Engineer: An aspartate sits on a strand of the target, a Burkholderiaceae acyl dehydratase, with threonines and a leucine close by. An antibody Fv lies across that patch.

The target sequence is MGKIVSVGETFSATHSFTPESIRHFATLASDHNPLHHDADYAADSRFGGLIASGTQQMSYLASLLATHYAKTAQPLGLEFDMKLKKAVHAGDDIRVAWTVTSATWKDKLGGDIVTLDGLATNQRGEPVIAATAKILVCPRAA

The starting design is VH: EVQLVESGGGLVQPGGSLRLSCAASGFTIDEIIMTWVRQAPGKGLEWVSVIGGEDKIYYADSVKGRFTISRHNSKNTLFLQMNSLRAEDTAVYYCARDMVPGLINVWGQGTTVTVSS VL: DIQMTQSPSSLSASVGDRVTITCRASQSNGNALNWYQQKPGKAPKLLIFADDFLATGAPSRFSGSGSGTDFTLTISSLQPEDFATYYCQQFDSGLPLTFGQGTKLEIK

Folding the sequences together gives this model.
């Protein structure tokens, strides 16, 4: 089996950040920082309102890789490098996107080692996460 | 692999017209943010036009009313119709794809347009 | 419109030198600044995105810094393949793209 991932492939998704989704994610992630739970506390902060856990937007960006490649293959995350650039506020819409920058078939692994550049942006076009990833993408078992 | 291949450049007289094509391979161009950028001889990069999702279109002021960006999804091809050409339109024209609005991550190799009497 | 001004317009340097190129926006709009490298006769290539994040495949000797209106590209130890023209670029939410005029880096 040969190379299955195309260099230059780009894919994206959009996520709305509501107060309810922010509180729900923070609770699920065991993040008890009141900036993610208590609107009055957050309003008095330097952020001026409820903000998402950093792990929420990171998770949406990372999970896009799994969702995209799981349609036709078996993806496995290997490395992520992420820089959080701006807070995400309740009411924001965040676009998460990846582009494949290299893909190399590895016989020993039975799949492509893939590197990608990633970006998450808010509705004003401002970056909230810049990232790279390395993943393994294997064909589905016959 | 993803590729963008421009064609349709050439020599044309002032006032003339040309249609540039950009054939995309390795991805489908529908709903993708596609951009034209030009570079006059010995000069820097100048944005020309973009077509985005939901076919939102923008033009640089220098070409507005003279150039038309379009895409033909069944041919997987981006076009730039250039009318009323002027000497200052002389440039290499690059087709490009944005990862997100404002971040170009794939470039073609360009096609040369020369506008000369 | 946002205008992007690069300094210097051109620069001569030797292999091994530390090189700094600056980019100034006429106003801040909160959008990220990107850096592209272009070799003669070639299309530009993305080098740095989101002000300071190194694109995959770009050498680690390149770094970006800055925010607001003032941005810097640094090459820590210049290599022969780094002689090129460098462009900064920012997205204006009302207009898609603005490029700096370029900085040509030549062999001394």

Analyst: Every structure and effect here is predicted, and none rests on a binding measurement. Numbering is sequential along each chain. HC and LC mark the antibody's heavy and light chains, and unmarked residues, such as that aspartate, Asp117, are the target's.

Engineer: The first round is HC Ile33Thr, in CDR-H1, where the isoleucine has no steady target contact. What happens?

Analyst: The change is predicted to be neutral. Threonine makes no steady contact either, so the starting sequence remains the working design.

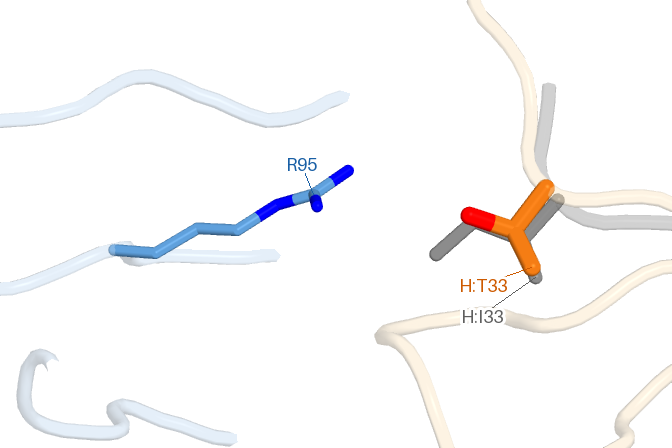
HC Ile33Thr near target Arg95, with the old side chain gray, the new one orange and the target blue. Only one of the repeated predictions is pictured each time, with dashes for its possible hydrogen bonds; the text goes by what most predictions agree on, which may be fewer bonds.

Engineer: What about LC Ala50Val/Phe53Asn, in CDR-L2? The alanine hydrogen-bonds to Lys85 through its backbone and rests on Pro127. The phenylalanine covers Asp81, Lys83 and Ala130 to Thr132.

Analyst: The pair is predicted to destabilize the complex and is dropped. LC Val50 keeps the bond and adds packing on Lys85 and Ala130, while LC Asn53 touches only Ala130. Either crowding or lost coverage could be responsible.

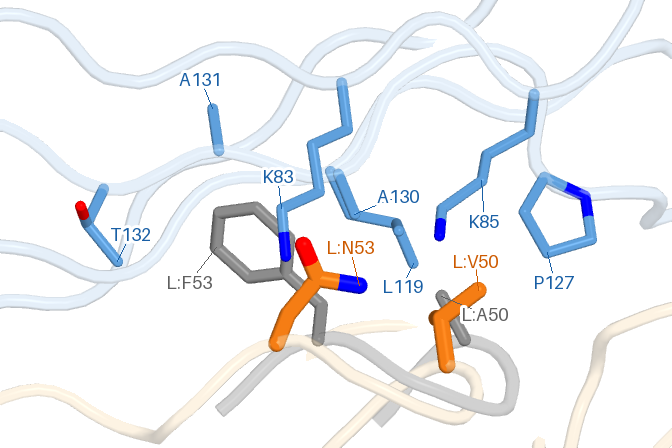
LC Ala50Val/Phe53Asn with target residues including Lys83, Lys85, Pro127 and Ala130.

Engineer: Take HC Asn105Asp with LC Asp51Leu. The CDR-H3 asparagine hydrogen-bonds to Thr99 and packs against it; the CDR-L2 aspartate grazes Lys85.

Analyst: This is predicted to be strongly deleterious and is discarded. No reliable binding arrangement emerges. Adding a charge beside Thr99 or removing one near Lys85 might hurt, but the two cannot be separated.

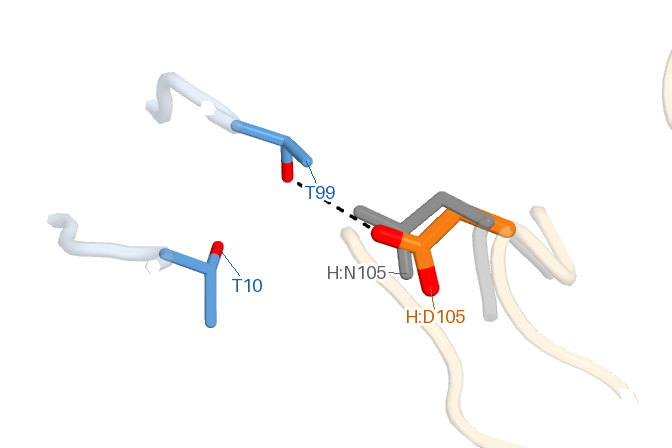
HC Asn105Asp with target Thr10 and Thr99.

Engineer: And LC Thr56Lys? This CDR-L2 threonine hydrogen-bonds to Thr101 and Asp117, packs on both and on Thr132, and also bonds to Asp117 through its backbone.

Analyst: It is predicted to destabilize the complex severely, so threonine stays. The variant has no dependable pose. Although lysine complements Asp117 in charge, it probably cannot replace a short, branched side chain whose hydroxyl fits among these polar groups.

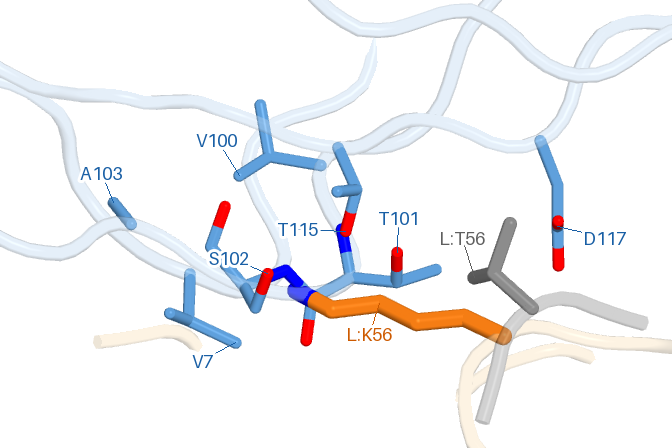
LC Thr56Lys, laid onto the earlier design's pose, with target residues including Thr101, Thr115 and Asp117.

Engineer: How does HC Asn105Val fare, replacing the asparagine bonded to Thr99?

Analyst: It is predicted to stabilize the complex and enters the working design. Valine gives up the hydrogen bond but still packs on Thr99. HC Arg97 and HC Met99 now pack on Thr10, though the methionine leaves Leu119. A compact nonpolar group may suit the threonine's methyl and help the loop settle.

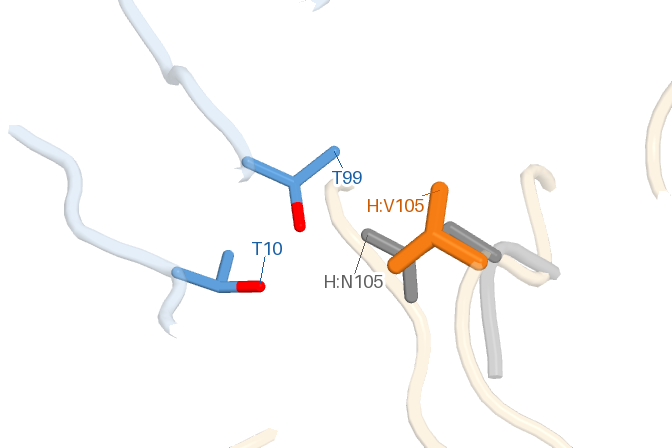
HC Asn105Val with target Thr10 and Thr99.

Engineer: Consider LC Ala50Leu/Ala55Ser, both in CDR-L2. The first alanine has its backbone bond to Lys85 and packs on Lys85 and Pro127; the second only brushes Asp117.

Analyst: Together they are predicted to be strongly deleterious, and the pair is set aside. LC Leu50 reaches Leu119 and Ala130 too, and LC Ser55 hydrogen-bonds to Asp117. However, LC Ala32 loses Pro127 and LC Phe49 loses Leu119, suggesting that the leucine displaces its neighbors.

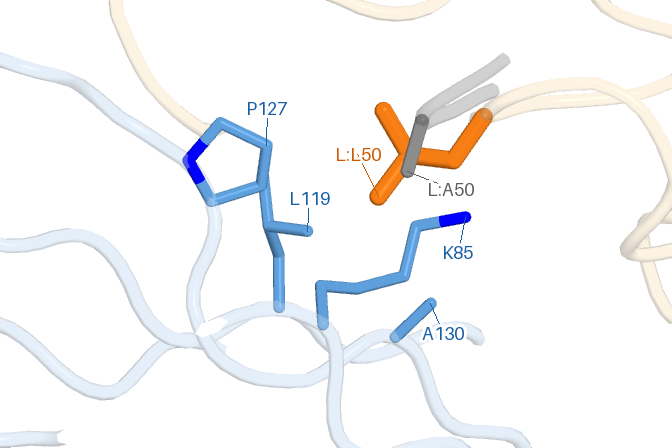
LC Ala50Leu with target Lys85, Leu119, Pro127 and Ala130.

Engineer: What of LC Phe53Val, at the ring spanning Asp81, Lys83 and Ala130 to Thr132?

Analyst: The prediction is neutral, and phenylalanine is retained. Valine touches only Ala130, while LC Asp52 gains a backbone bond to Lys83. The ring's broad coverage appears dispensable. That casts suspicion on LC Ala50Val in the earlier pair, although asparagine need not behave like valine here.

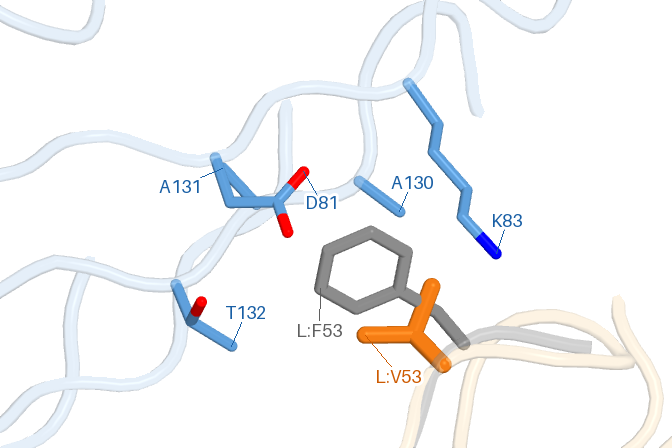
LC Phe53Val with target Asp81, Lys83, Ala130, Ala131 and Thr132.

Engineer: Now HC Ile32Asp with LC Ala55Ser. The CDR-H1 isoleucine has no steady contact, and the alanine sits at the edge of Asp117.

Analyst: This pair is predicted to be beneficial, and both join the working design. HC Asp32 makes no steady contact. LC Ser55 hydrogen-bonds to Asp117, LC Thr56 shifts some packing from Asp117 to Thr115, and HC Met99 regains Leu119. A hydroxyl meeting a carboxylate is a plausible explanation, but neither change is isolated. The result also points toward LC Ala50Leu as the trouble in the serine's previous pairing.

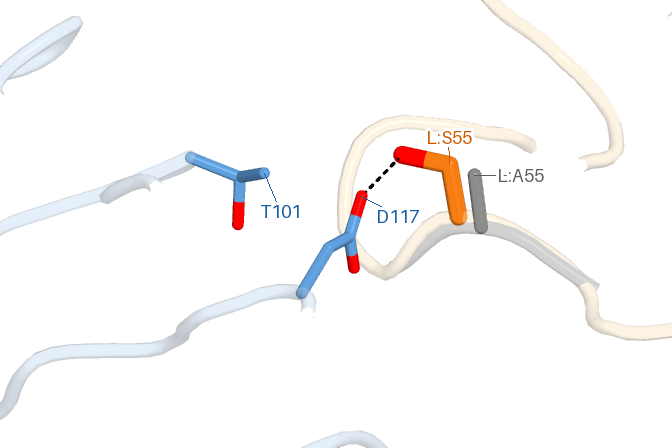
LC Ala55Ser with target Thr101 and Asp117.

Engineer: HC Val105Asn restores the original residue where valine packs on Thr99. What follows?

Analyst: Reverting is predicted to destabilize the complex, so valine stays. Asparagine hydrogen-bonds to both Thr10 and Thr99, but HC Met99 loses Thr10, and HC Arg97 bonds to that residue's side chain instead of its backbone. The added bonds may not repay the cost of taking an amide out of water.

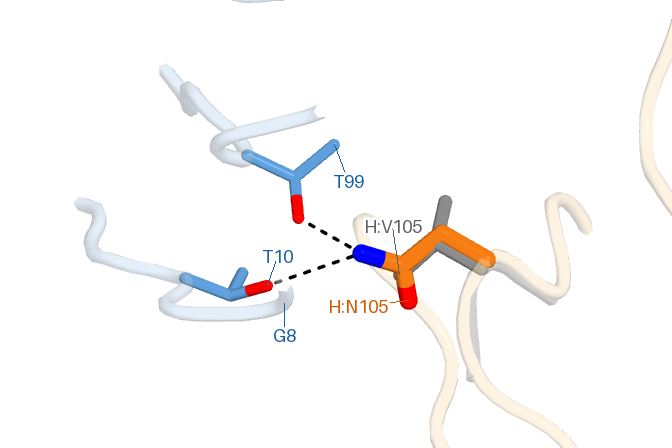
HC Val105Asn with target Gly8, Thr10 and Thr99.

Engineer: In CDR-L3, what does LC Ser93Arg do? The serine just skims Arg124.

Analyst: It is predicted to be neutral and is not adopted. Arginine finds no steady partner and probably remains in solvent.

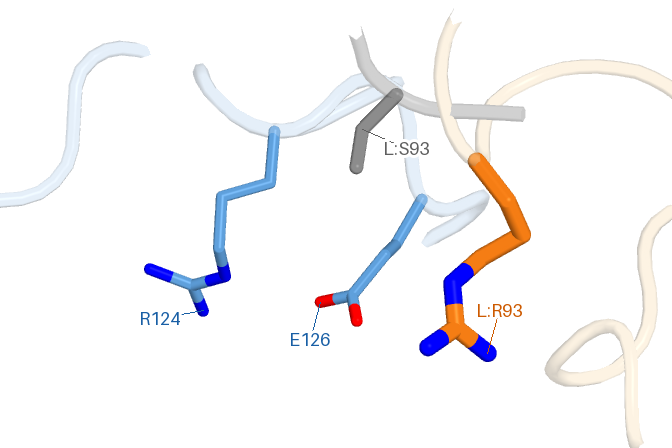
LC Ser93Arg with target Arg124 and Glu126.

Engineer: And LC Asp52Asn, where the CDR-L2 aspartate forms salt bridges with Lys83 and Lys85?

Analyst: That is predicted to be deleterious, so aspartate is kept. Asparagine hardly touches either lysine. Since the two side chains are nearly the same size, the missing negative charge is the likely cause.

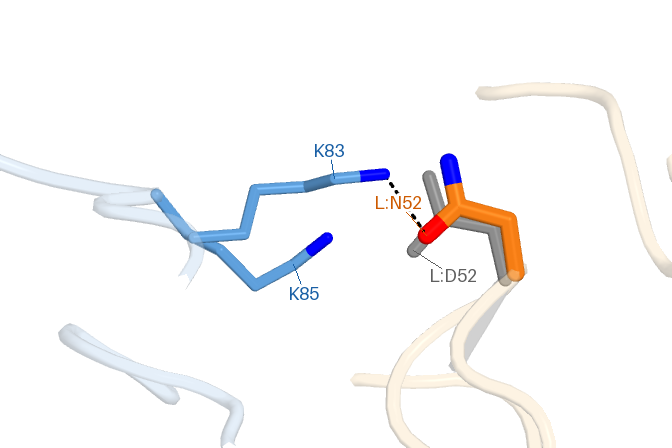
LC Asp52Asn with target Lys83 and Lys85.

Engineer: Take HC Ile29Leu with LC Asn31Arg. The CDR-H1 isoleucine lacks steady contacts, and the CDR-L1 asparagine lightly meets the loop from Arg124 to Pro127.

Analyst: The predicted effect is neutral, leaving the working design unchanged. HC Leu29 stays clear of the target, while LC Arg31 hydrogen-bonds to the backbone of Arg124. A bond at the rim, where water competes, may be worth little.

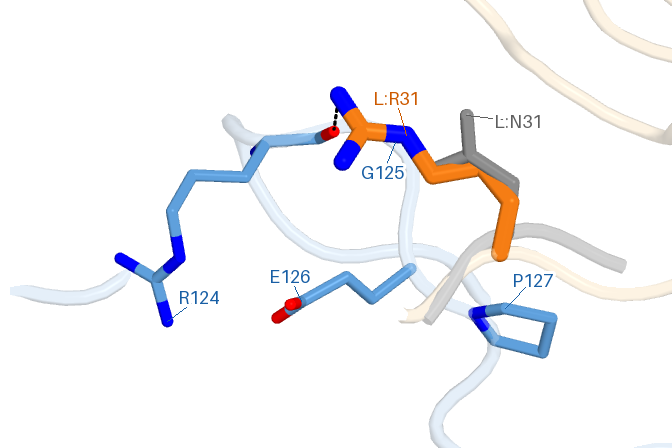
LC Asn31Arg with target Arg124, Gly125, Glu126 and Pro127.

Engineer: What about LC Ser55Arg, replacing the hydroxyl bonded to Asp117?

Analyst: It is predicted to destabilize the complex, and serine remains. Arginine forms a salt bridge with Asp117 and packs on Thr101, but LC Thr56 loses Thr115 and LC Ala50 loses its packing on Lys85. Its bulk may disturb the loop more than the charge helps.

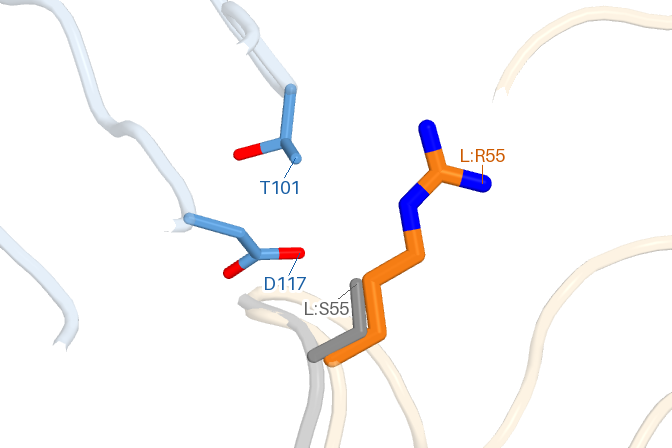
LC Ser55Arg with target Thr101 and Asp117.

Engineer: How about HC Leu103Ile/Val106Thr, in CDR-H3? The leucine grazes Leu119, and the valine lies against Gly8.

Analyst: These are predicted to be deleterious together, and neither is kept. HC Ile103 and HC Val100 gain packing on Leu119, while HC Thr106 scarcely reaches Gly8. Losing that nonpolar contact might outweigh the gains, but either change could be at fault.

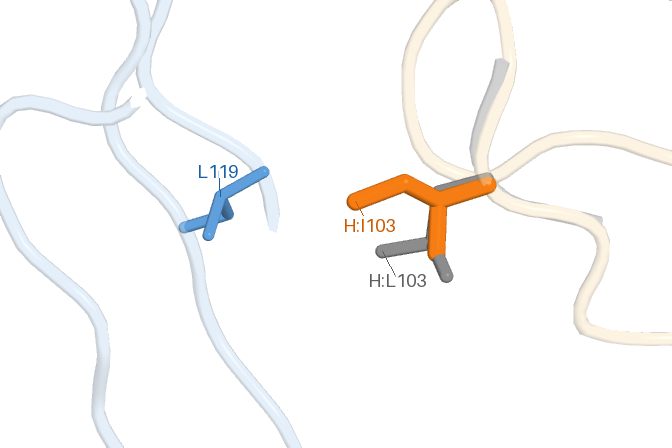
HC Leu103Ile with target Leu119.

Engineer: And HC Asp55Thr, at a CDR-H2 position without steady target contact?

Analyst: It is predicted to be neutral and is not carried forward. Threonine is likewise out of reach.

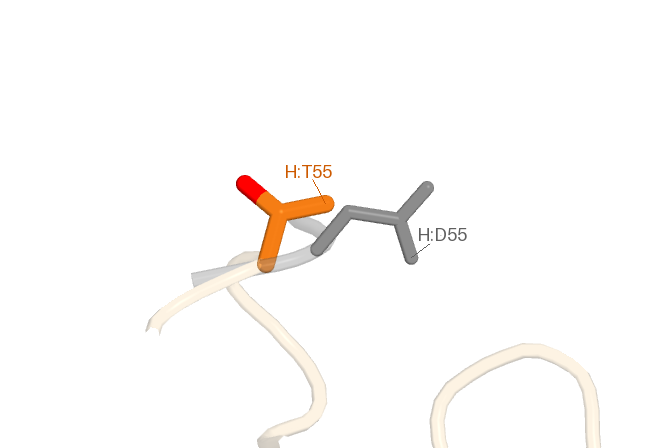
HC Asp55Thr, with no target residue close enough to draw.

Engineer: What does LC Asp52His do to the position bridging Lys83 and Lys85?

Analyst: It is predicted to destabilize the complex, so aspartate stays again. Histidine only brushes Lys83, and both salt bridges disappear. Like asparagine, it lacks the negative charge these lysines seem to favor.

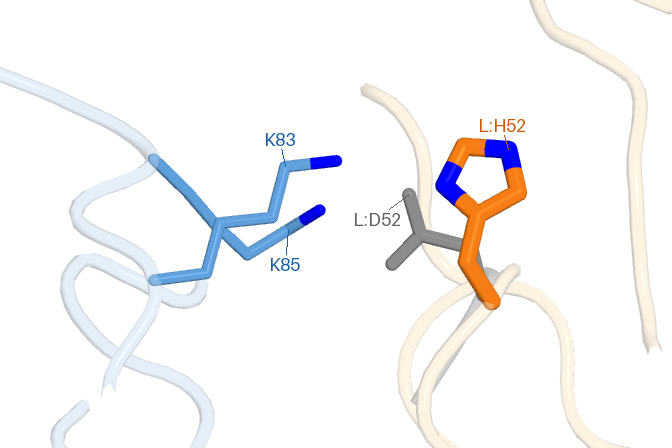
LC Asp52His with target Lys83 and Lys85.

Engineer: Which design comes out best overall?

Analyst: The one carrying HC Ile32Asp/Asn105Val and LC Ala55Ser. It is predicted to form a much more stable complex than the start, with a confidently modelled interface.

Its sequence is VH: EVQLVESGGGLVQPGGSLRLSCAASGFTIDEDIMTWVRQAPGKGLEWVSVIGGEDKIYYADSVKGRFTISRHNSKNTLFLQMNSLRAEDTAVYYCARDMVPGLIVVWGQGTTVTVSS VL: DIQMTQSPSSLSASVGDRVTITCRASQSNGNALNWYQQKPGKAPKLLIFADDFLSTGAPSRFSGSGSGTDFTLTISSLQPEDFATYYCQQFDSGLPLTFGQGTKLEIK

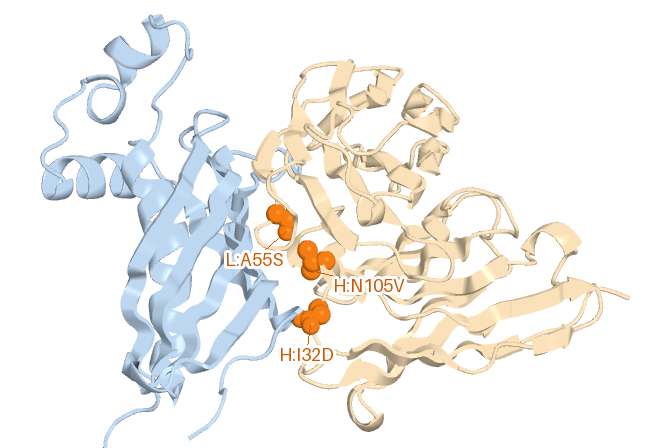
The whole final complex, target pale blue and binder pale orange, with side chains that differ from the start as orange spheres.

Engineer: So what does this target want from a binder?

Analyst: The predictions favor short hydroxyl side chains around Asp117, namely LC Thr56 and probably LC Ser55, and a carboxylate at LC 52 for Lys83 and Lys85. Against Thr99 they favor a compact nonpolar residue, HC Val105, over asparagine. Small LC Ala50 and nonpolar HC Val106 look worth keeping, though that evidence comes from paired changes. LC 53 accepts phenylalanine or valine.

The modelled interface also rests on HC Glu1 and HC Val2 along Lys3, Val7 and Gly8, HC Arg97 bonding to the target backbone, and HC Met99 and LC Phe49 packing on the strands. None of those is varied here.

The predictions argue against long positive side chains beside Asp117, removing the charge at LC 52, and probably added bulk at LC 50. Changes at the rim mostly do little, and extra contacts alone do not make a design better.